# Mutating a minibinder against tumor necrosis factor alpha-induced protein 8-like protein

The target was tumor necrosis factor alpha-induced protein 8-like protein from Neocopepoda.

Target sequence, possibly a single domain: MTADFKALDIGYEVQRSFANKFFSNKNVAKGLIDDTSAALLDELYRLVKIYTQSKKEAEKIVKNIIKISVKIGMLERSDKFSGNEKHALLNIQRNLRTVAMTLISFYQVDHTYDRNFLIRYVSDLQSDLKTLVKPHLTEKSLGRIDQVLDFFSNAQFLDSLYVPHKNQDAAKQMGVLMDLLNKCMEEGVL

Starting binder sequence: DEELAKYYFYLTTEAAEKGDIEALKQIVKDLHDRMESNDIDADEFIAVLDYILKAMDYVDRQRQ

This is the structural model for those sequences.
Amino acid sequence: MTADFKALDIGYEVQRSFANKFFSNKNVAKGLIDDTSAALLDELYRLVKIYTQSKKEAEKIVKNIIKISVKIGMLERSDKFSGNEKHALLNIQRNLRTVAMTLISFYQVDHTYDRNFLIRYVSDLQSDLKTLVKPHLTEKSLGRIDQVLDFFSNAQFLDSLYVPHKNQDAAKQMGVLMDLLNKCMEEGVL
Amino acid sequence: DEELAKYYFYLTTEAAEKGDIEALKQIVKDLHDRMESNDIDADEFIAVLDYILKAMDYVDRQRQ
């Protein structure tokens, strides 16, 4: 099987590349992506691959998530955010936790799924992330944010996860993903 | 002003003690409605929702 997608390894590689380019520093003392988050991202890759029917597209989307996350983490670790930007980052993190609990809730509680609620929060997240990183990162990074969040705010994709019989393989993979997401919440990594 | 989270914690506990899964599901739906209307703070929403989902898991285990 092509289980060569390893979010942990990709995260480390992105850290090293960004540190070299942005800070002229080749030392990466601690990885930004922990084991539980890496497992979540690996299963997210499998979910996206099921939906897109494309290994290449799934790799692109999840690699972009890793690049965005690592770059923000490196900026935070290096104290590059202003006081206002630190406040904005805290609000983004709270909104991420809100989305995470909502995803779990919609999965566990029959008849709660509300596509428009998710789309609204993802769109707000997209705008907030772009505003946060625009002073620090390139237009290419802004494009990565758009590619990721446009994908995850797509109504047909969201329905494939929550509406039975639309995509049975995706629905099964959703269960695995929600268990890991809940573990991330319990461990405080999210 | 009464802490909205306290209200939901008590309501959830009462439903869980009765083993009333349908009441717990209705509380989740009401909570999402409040979040959509900006009638609950996000930190309270997260804490209360986590509690309700754990209460539902507890009730499900009691039935096995």
């Amino acid at each position: 099987m092509t289980a060569d997608f390893k979010a942990l390894d990709i995260g480390y590689e992105v850290q090293r590349s960004f540190a070299n380019k942005f800070f002229s520093n080749k030392n990466v003392a601690k990885g930004l992506i922990d084991d539980t988050s890496a497992a979540l991202l690996d299963e997210l890759y499998r979910l996206v691959k099921i939906y897109t029917q494309s290994k290449k597209e799934a790799e692109k989307i999840v690699k972009n998530i890793i690049k965005i996350s690592v770059k923000i983490g490196m900026l935070e670790r290096s104290d590059k955010f202003s006081g206002n930007e630190k406040h904005a980052l805290l609000n983004i993190q709270r909104n991420l936790r809100t989305v995470a609990m909502t995803l779990i809730s919609f999965y566990q509680v029959d008849h709660t799924y509300d596509r428009n609620f998710l789309i609204r929060y993802v769109s707000d997240l997209q705008s907030d992330l772009k505003t946060l990183v625009k002073p620090h990162l390139t237009e290419k990074s802004l494009g990565r944010i758009d590619q990721v969040l446009d994908f995850f705010s797509n109504a047909q994709f969201l329905d494939s996860l929550y509406v039975p019989h639309k995509n049975q393989d995706a629905a099964k993979q959703m269960g695995v993903l929600m268990d890991l997401l809940n573990k991330c919440m319990e461990e405080g990594v999210l | 002003d009464e802490e909205l989270a306290k209200y939901y914690f008590y309501l959830t506990t009462e439903a869980a003690e009765k083993g009333d899964i349908e009441a717990l599901k209705q509380i989740v739906k009401d909570l999402h409605d409040r979040m959509e209307s900006n009638d609950i703070d996000a930190d309270e929403f997260i804490a209360v929702l986590d509690y309700i989902l754990k209460a539902m898991d507890y009730v499900d285990r009691q039935r096995q």

Every structure and binding outcome here was predicted, and none came from experiment.

## Helices 2 and 3 against the target

Trial 1 put serine in place of Asp43, leucine in place of Phe45 and phenylalanine in place of Leu49, all on binder helix 3. It scored far below the starting design. The original residues had formed a salt bridge with target Arg94 and rested against Thr98, Met101 and Ser105. The variant could not be placed reliably, so its contacts were unknown.

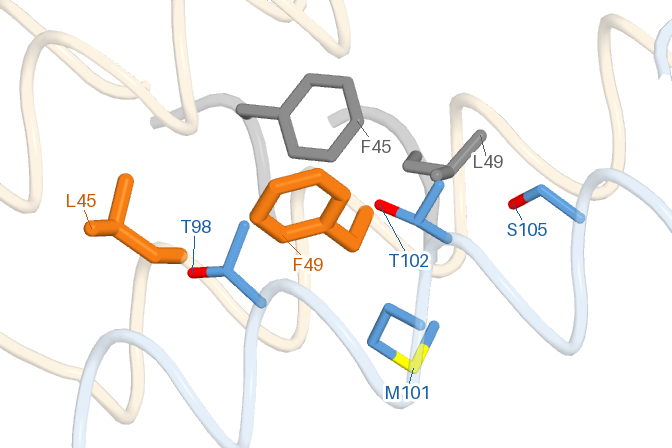
Phenylalanine in place of Leu49 and leucine in place of Phe45, with old side chains gray, new ones orange and target Thr98, Met101 and Ser105 blue. The close-ups each come from a single predicted structure, whose polar contacts are dashed; the description keeps to bonds found in a majority of the models.

Trial 2 used leucine in place of Val28 and Lys29 on helix 2 and Ile46 on helix 3, and was computed to be highly unfavorable. The first two had met target Val109, His111 and Thr112, while Ile46 lay against target Arg97, Thr98 and Met101. No trustworthy arrangement emerged, although two mutations merely exchanged one hydrophobic shape for another.

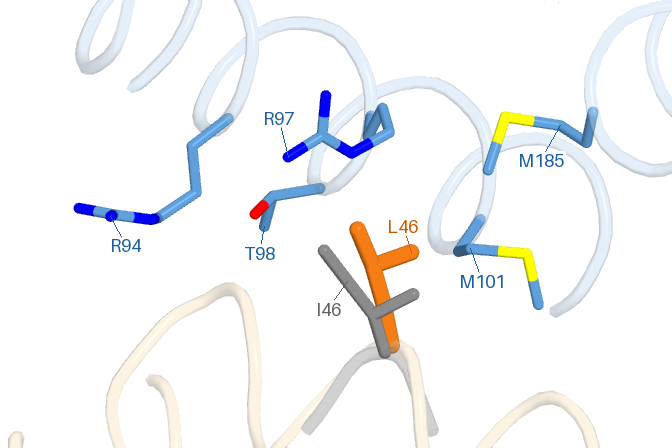
Leucine in place of Ile46, overlaid on the earlier pose near target Arg97, Thr98 and Met101.

Trial 3 introduced glycine in place of Lys25, arginine in place of Ile46 and leucine in place of Asp50. These were expected to hurt greatly, and the binder's position became uncertain. Glycine could not keep Lys25's salt bridge to target Asp110, and the arginine may have been repelled by target Arg97.

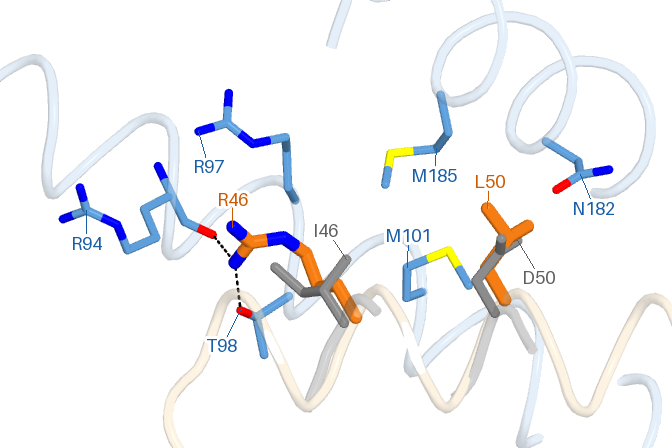
Arginine in place of Ile46 and leucine in place of Asp50, near target Arg97 and Met101.

Trial 4, with serine in place of Val28, tyrosine in place of Glu36 and phenylalanine in place of Met56, scored far below the start. Ser28 touched target Thr112 instead of Val109, and Tyr36 lay against target Arg120 and Tyr121 without the former salt bridge. Phe56 spread across target Gln108 to Asp110, but binder Lys25 lost its contacts there.

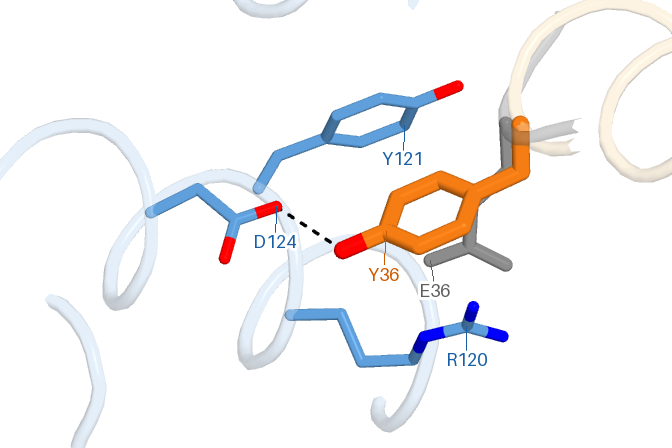
Tyrosine in place of Glu36 near target Arg120 and Tyr121, with the old binder overlaid on the new pose.

Trial 5 placed glutamine in place of Met35 and phenylalanine in place of both Leu49 and Leu53. It was computed to be very unfavorable, with no dependable pose. Met35 had touched target Phe117, and both leucines had met target Ser105, where aromatic rings may have been too bulky.

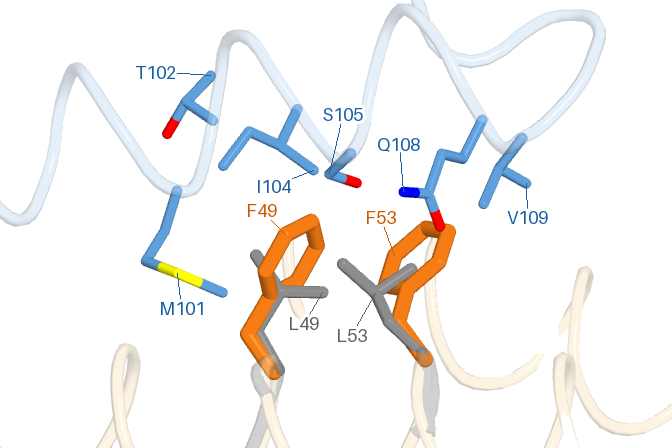
Phenylalanine in place of Leu49 and Leu53, overlaid on the earlier pose near target Met101, Ser105 and Gln108.

## The edges near target Arg120 and Gln108

Trial 6 put methionine in place of Glu36, proline in place of Ala42 and arginine in place of Asp60. It scored above the start and became the working design. Glu36 had paired with target Arg120 but sat near the like charge of Asp114. Met36 lay against target Phe117 and Arg120 and hydrogen-bonded to the latter through its backbone, plausibly relieving repulsion while keeping contact. On helix 3, Pro42 still touched target Arg94, and Arg60 added a hydrogen bond to the backbone of target Gln108. No mutation could be credited alone.

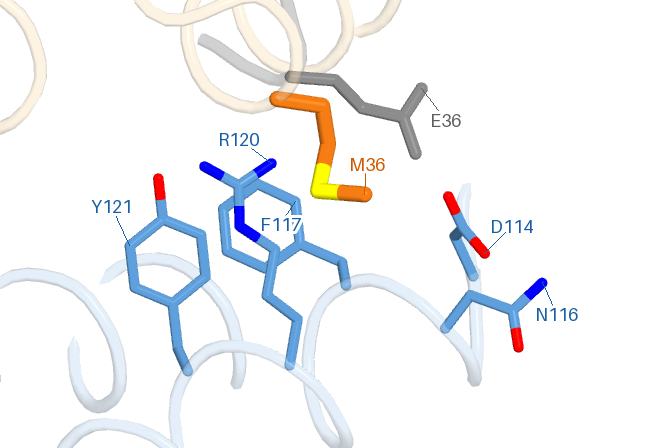
Methionine in place of Glu36, beside target Asp114, Phe117 and Arg120.

Trial 7 tried histidine in place of loop residue Asn38, glycine in place of Met56 and glutamate in place of Arg60. The set was expected to hurt badly. His38 kept the hydrogen bond to target Arg120, but Gly56 and Glu60 let go of target Val109 and Gln108, suggesting that this end of helix 3 served as an anchor.

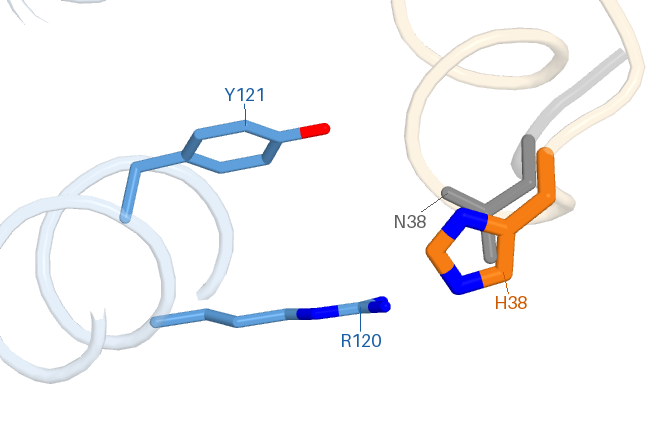
Histidine in place of Asn38, near target Arg120 and Tyr121.

Trial 8 combined phenylalanine in place of Tyr8, serine in place of Pro42 and lysine in place of Arg60, and scored below the working design. Position 8, on helix 1, remained outside the interface, and Ser42 still met target Arg94. Lys60 only grazed target Gln108, and the salt bridge from binder Lys25 to target Asp110 disappeared, as did hydrogen bonds from binder His32 and Asn38.

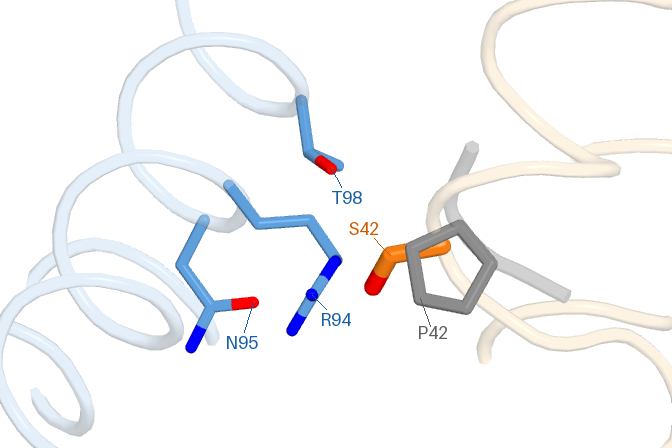
Serine in place of Pro42, near target Arg94, Asn95 and Thr98.

## Helix 2 and its surroundings

Trial 9 introduced isoleucine in place of Val28, leucine in place of His32 and valine in place of Ile46. It was computed to be favorable and became the working design. Ile28 reached target Thr112 as well as Val109. Leu32 gave up histidine's hydrogen bond to target Ser105 and lay against Phe106 and Phe117, an aromatic patch likely to suit a nonpolar side chain. The smaller Val46 retained only target Met101. Better helix 2 packing may have explained the gain, but the mutations were not tested separately.

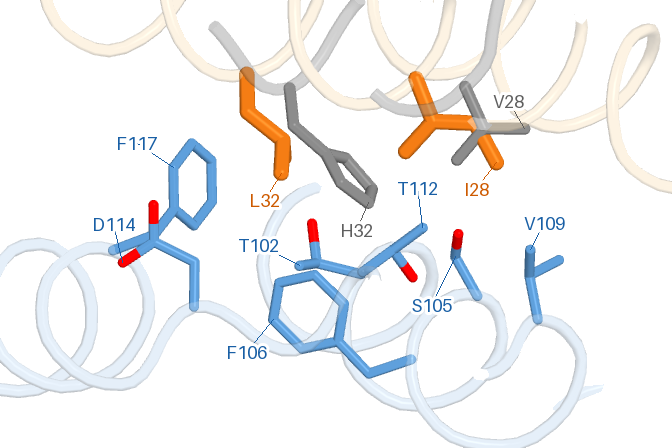
Leucine in place of His32 and isoleucine in place of Val28, with target Phe106, Val109, Thr112 and Phe117.

Trial 10 used asparagine in place of N-terminal Asp1 and, on helix 2, methionine in place of Ile21 and glutamate in place of Arg34. It scored far below the working design. None of these positions touched the target steadily before or after. Binder Met36 and Arg60 lost their hydrogen bonds, but the contacts did not explain why.

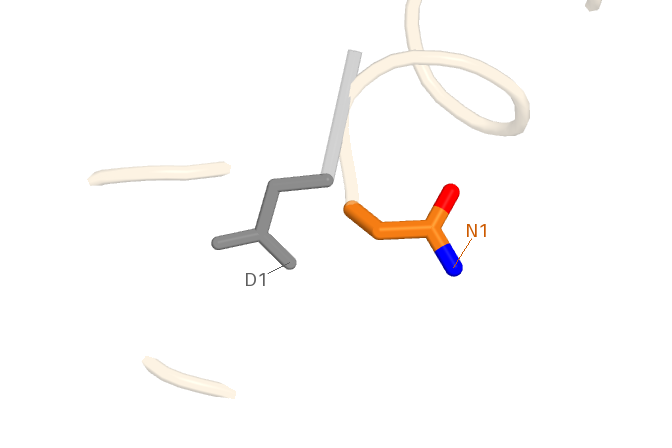
Asparagine in place of Asp1, with no target residue close enough to draw.

Trial 11 put glycine in place of Ala23 and leucine in place of Met35 on helix 2, with asparagine in place of loop residue Asp39. This was expected to hurt. Leu35 kept the contacts with target Phe117 and Tyr121 and added Thr98, while positions 23 and 39 stayed off the interface. The contacts gave no clear cause, although binder Phe45 left target Phe117, and glycine may have destabilized the helix.

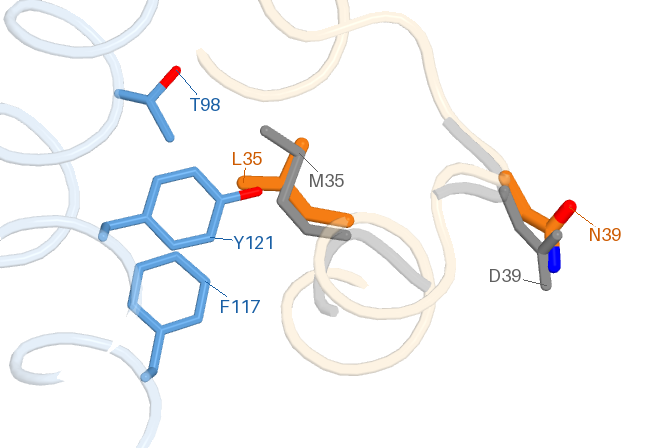
Leucine in place of Met35 and asparagine in place of Asp39, with target Thr98, Phe117 and Tyr121.

## The center, around target Met101 and Phe117

Trial 12 changed helix 3, with leucine in place of Phe45, glutamine in place of Leu49 and glutamate in place of Asp50. It was computed to be strongly unfavorable. Leu45 lost the ring's contacts with target Thr98 and Phe117, and Glu50 approached the like charge of target Glu186. A new hydrogen bond from Gln49 to target Ser105 apparently did not compensate.

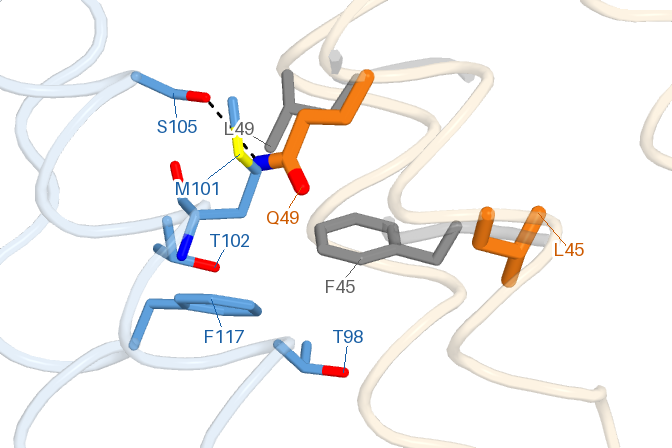
Glutamine in place of Leu49 and leucine in place of Phe45, with target Thr98, Met101, Ser105 and Phe117.

Trial 13 carried leucine in place of Met36, arginine in place of Val46 and valine in place of Leu53, and scored far below the working design. The binder shifted, with Arg46 reaching target Asn182 and Glu186, and Val53 meeting target Gln108 instead of Ser105. Leu36 lost target Arg120, and binder Met35 left target Phe117. The new contacts seemed a poor exchange for the old.

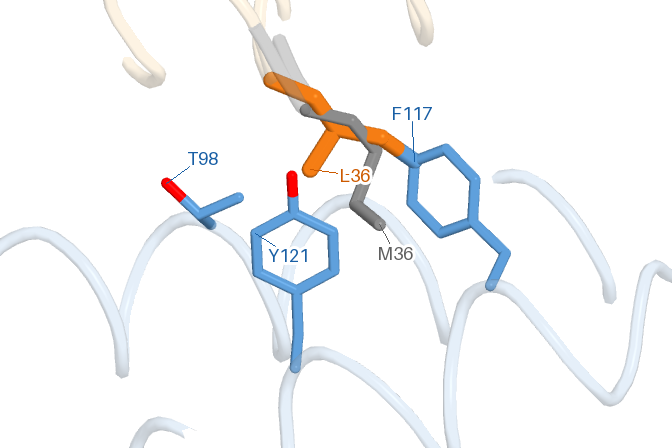
Leucine in place of Met36 near target Phe117 and Tyr121, with the old binder overlaid on the new pose.

Trial 14 introduced methionine in place of Lys25, isoleucine in place of Leu32 and phenylalanine in place of Leu49. These were expected to hurt severely, and no reliable complex was predicted. Methionine lacked the charge to pair with target Asp110, and the other side chains may have fitted poorly against target Phe106 and Met101.

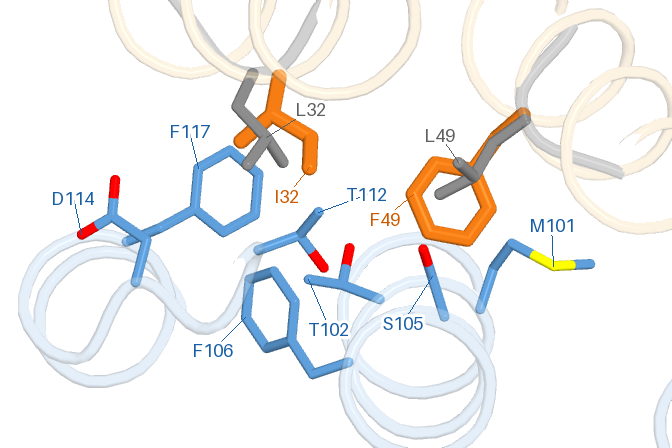
Isoleucine in place of Leu32 and phenylalanine in place of Leu49, overlaid on the earlier pose near target Met101, Phe106 and Phe117.

Trial 15, with aspartate in place of Met36, histidine in place of Leu49 and valine in place of Asp50, scored far below the working design. Asp36 formed a salt bridge with target Arg120 but brought negative charge back beside Asp114. His49 hydrogen-bonded to target Ser105, while Val50 hardly reached target Met101. Burying polar groups may have cost more than their bonds repaid.

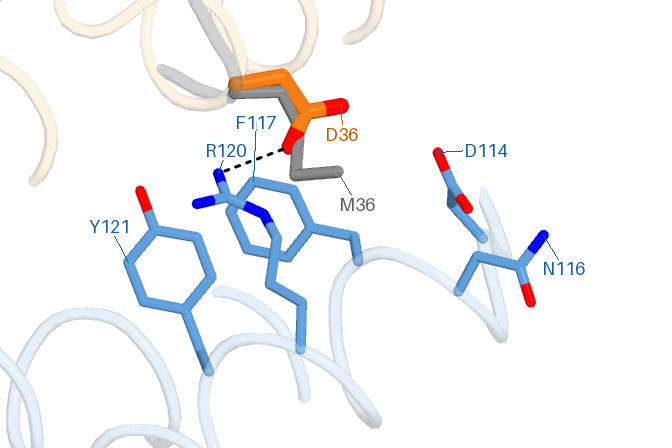
Aspartate in place of Met36, beside target Asp114, Phe117 and Arg120.

Trial 16 used valine in place of Leu32, aspartate in place of Met36 and leucine in place of Arg60. It was computed to be highly unfavorable, and the binder's placement was unresolved. Valine may have been too short to span target Phe106 and Phe117, aspartate risked repulsion from target Asp114, and leucine's side chain could not hydrogen-bond to target Gln108.

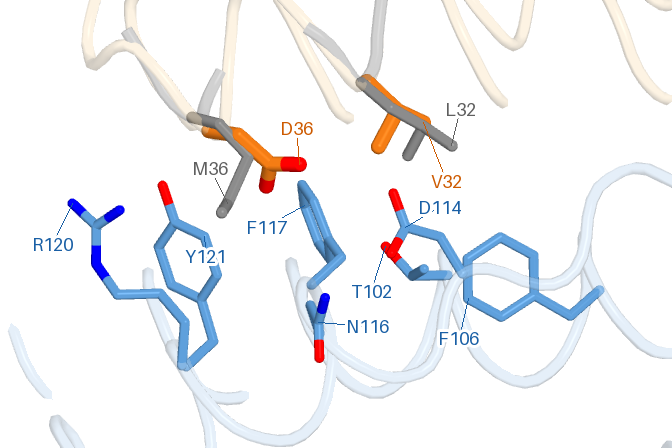
Aspartate in place of Met36 and valine in place of Leu32, overlaid on the earlier pose near target Phe106, Asp114 and Phe117.

Trial 17 put valine in place of Phe45, methionine in place of Leu49 and lysine in place of Arg60, and was expected to hurt greatly. Met49 and Lys60 preserved their predecessors' contacts, but Val45 lost target Phe117 and only brushed Thr98. That made the missing ring a likely, though unproven, cause.

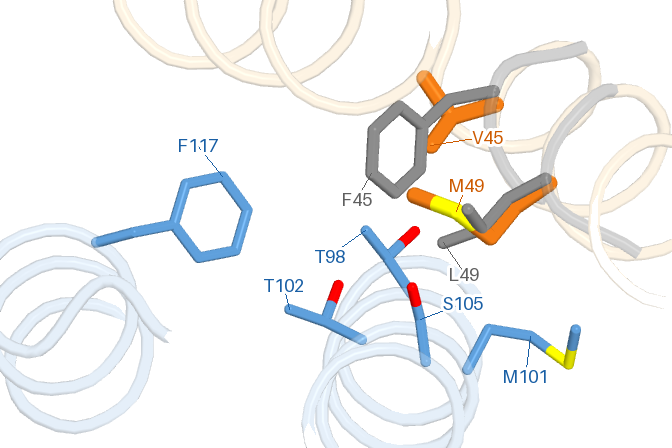
Methionine in place of Leu49 and valine in place of Phe45, with target Thr98, Met101, Ser105 and Phe117.

## The whole interface

The best design came from trial 9 and scored far above the start, with a confidently predicted interface. It carried Met36, Pro42 and Arg60 from trial 6, together with Ile28, Leu32 and Val46.

Final binder sequence: DEELAKYYFYLTTEAAEKGDIEALKQIIKDLLDRMMSNDIDPDEFVAVLDYILKAMDYVRRQRQ

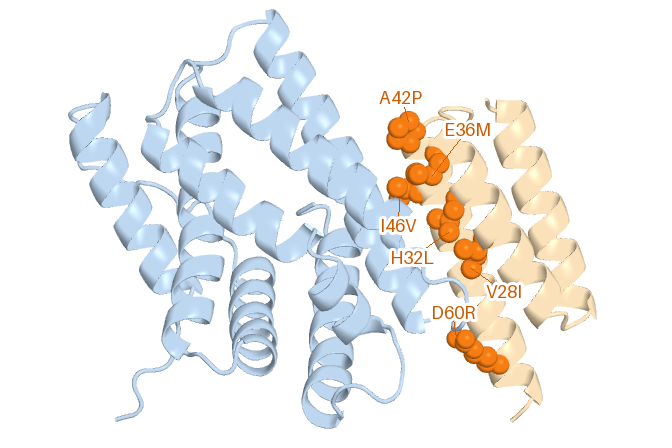
The final complex, with the target pale blue, the binder pale orange and side chains that differ from the start as orange spheres.

The predictions favored a nonpolar center with closely matched shapes. Binder Leu32, Met35, Met36 and the ring of Phe45 gathered around target Phe117, while Ile28 and Met56 covered target Val109. Aliphatic Val46, Leu49 and Leu53 followed the target helix bearing Met101 and Ser105. At the rim, the predictions favored charged side chains: Lys25 for target Asp110, Asp43 for target Arg94 and Arg97, and Arg60 for the backbone of target Gln108.

They argued against an acidic residue at binder position 36, a smaller side chain at 45, arginine at 46, and aromatic or polar residues at 49. New polar bonds did not rescue variants that lost packing elsewhere. Because mutations always came in groups, each of these preferences remained an inference.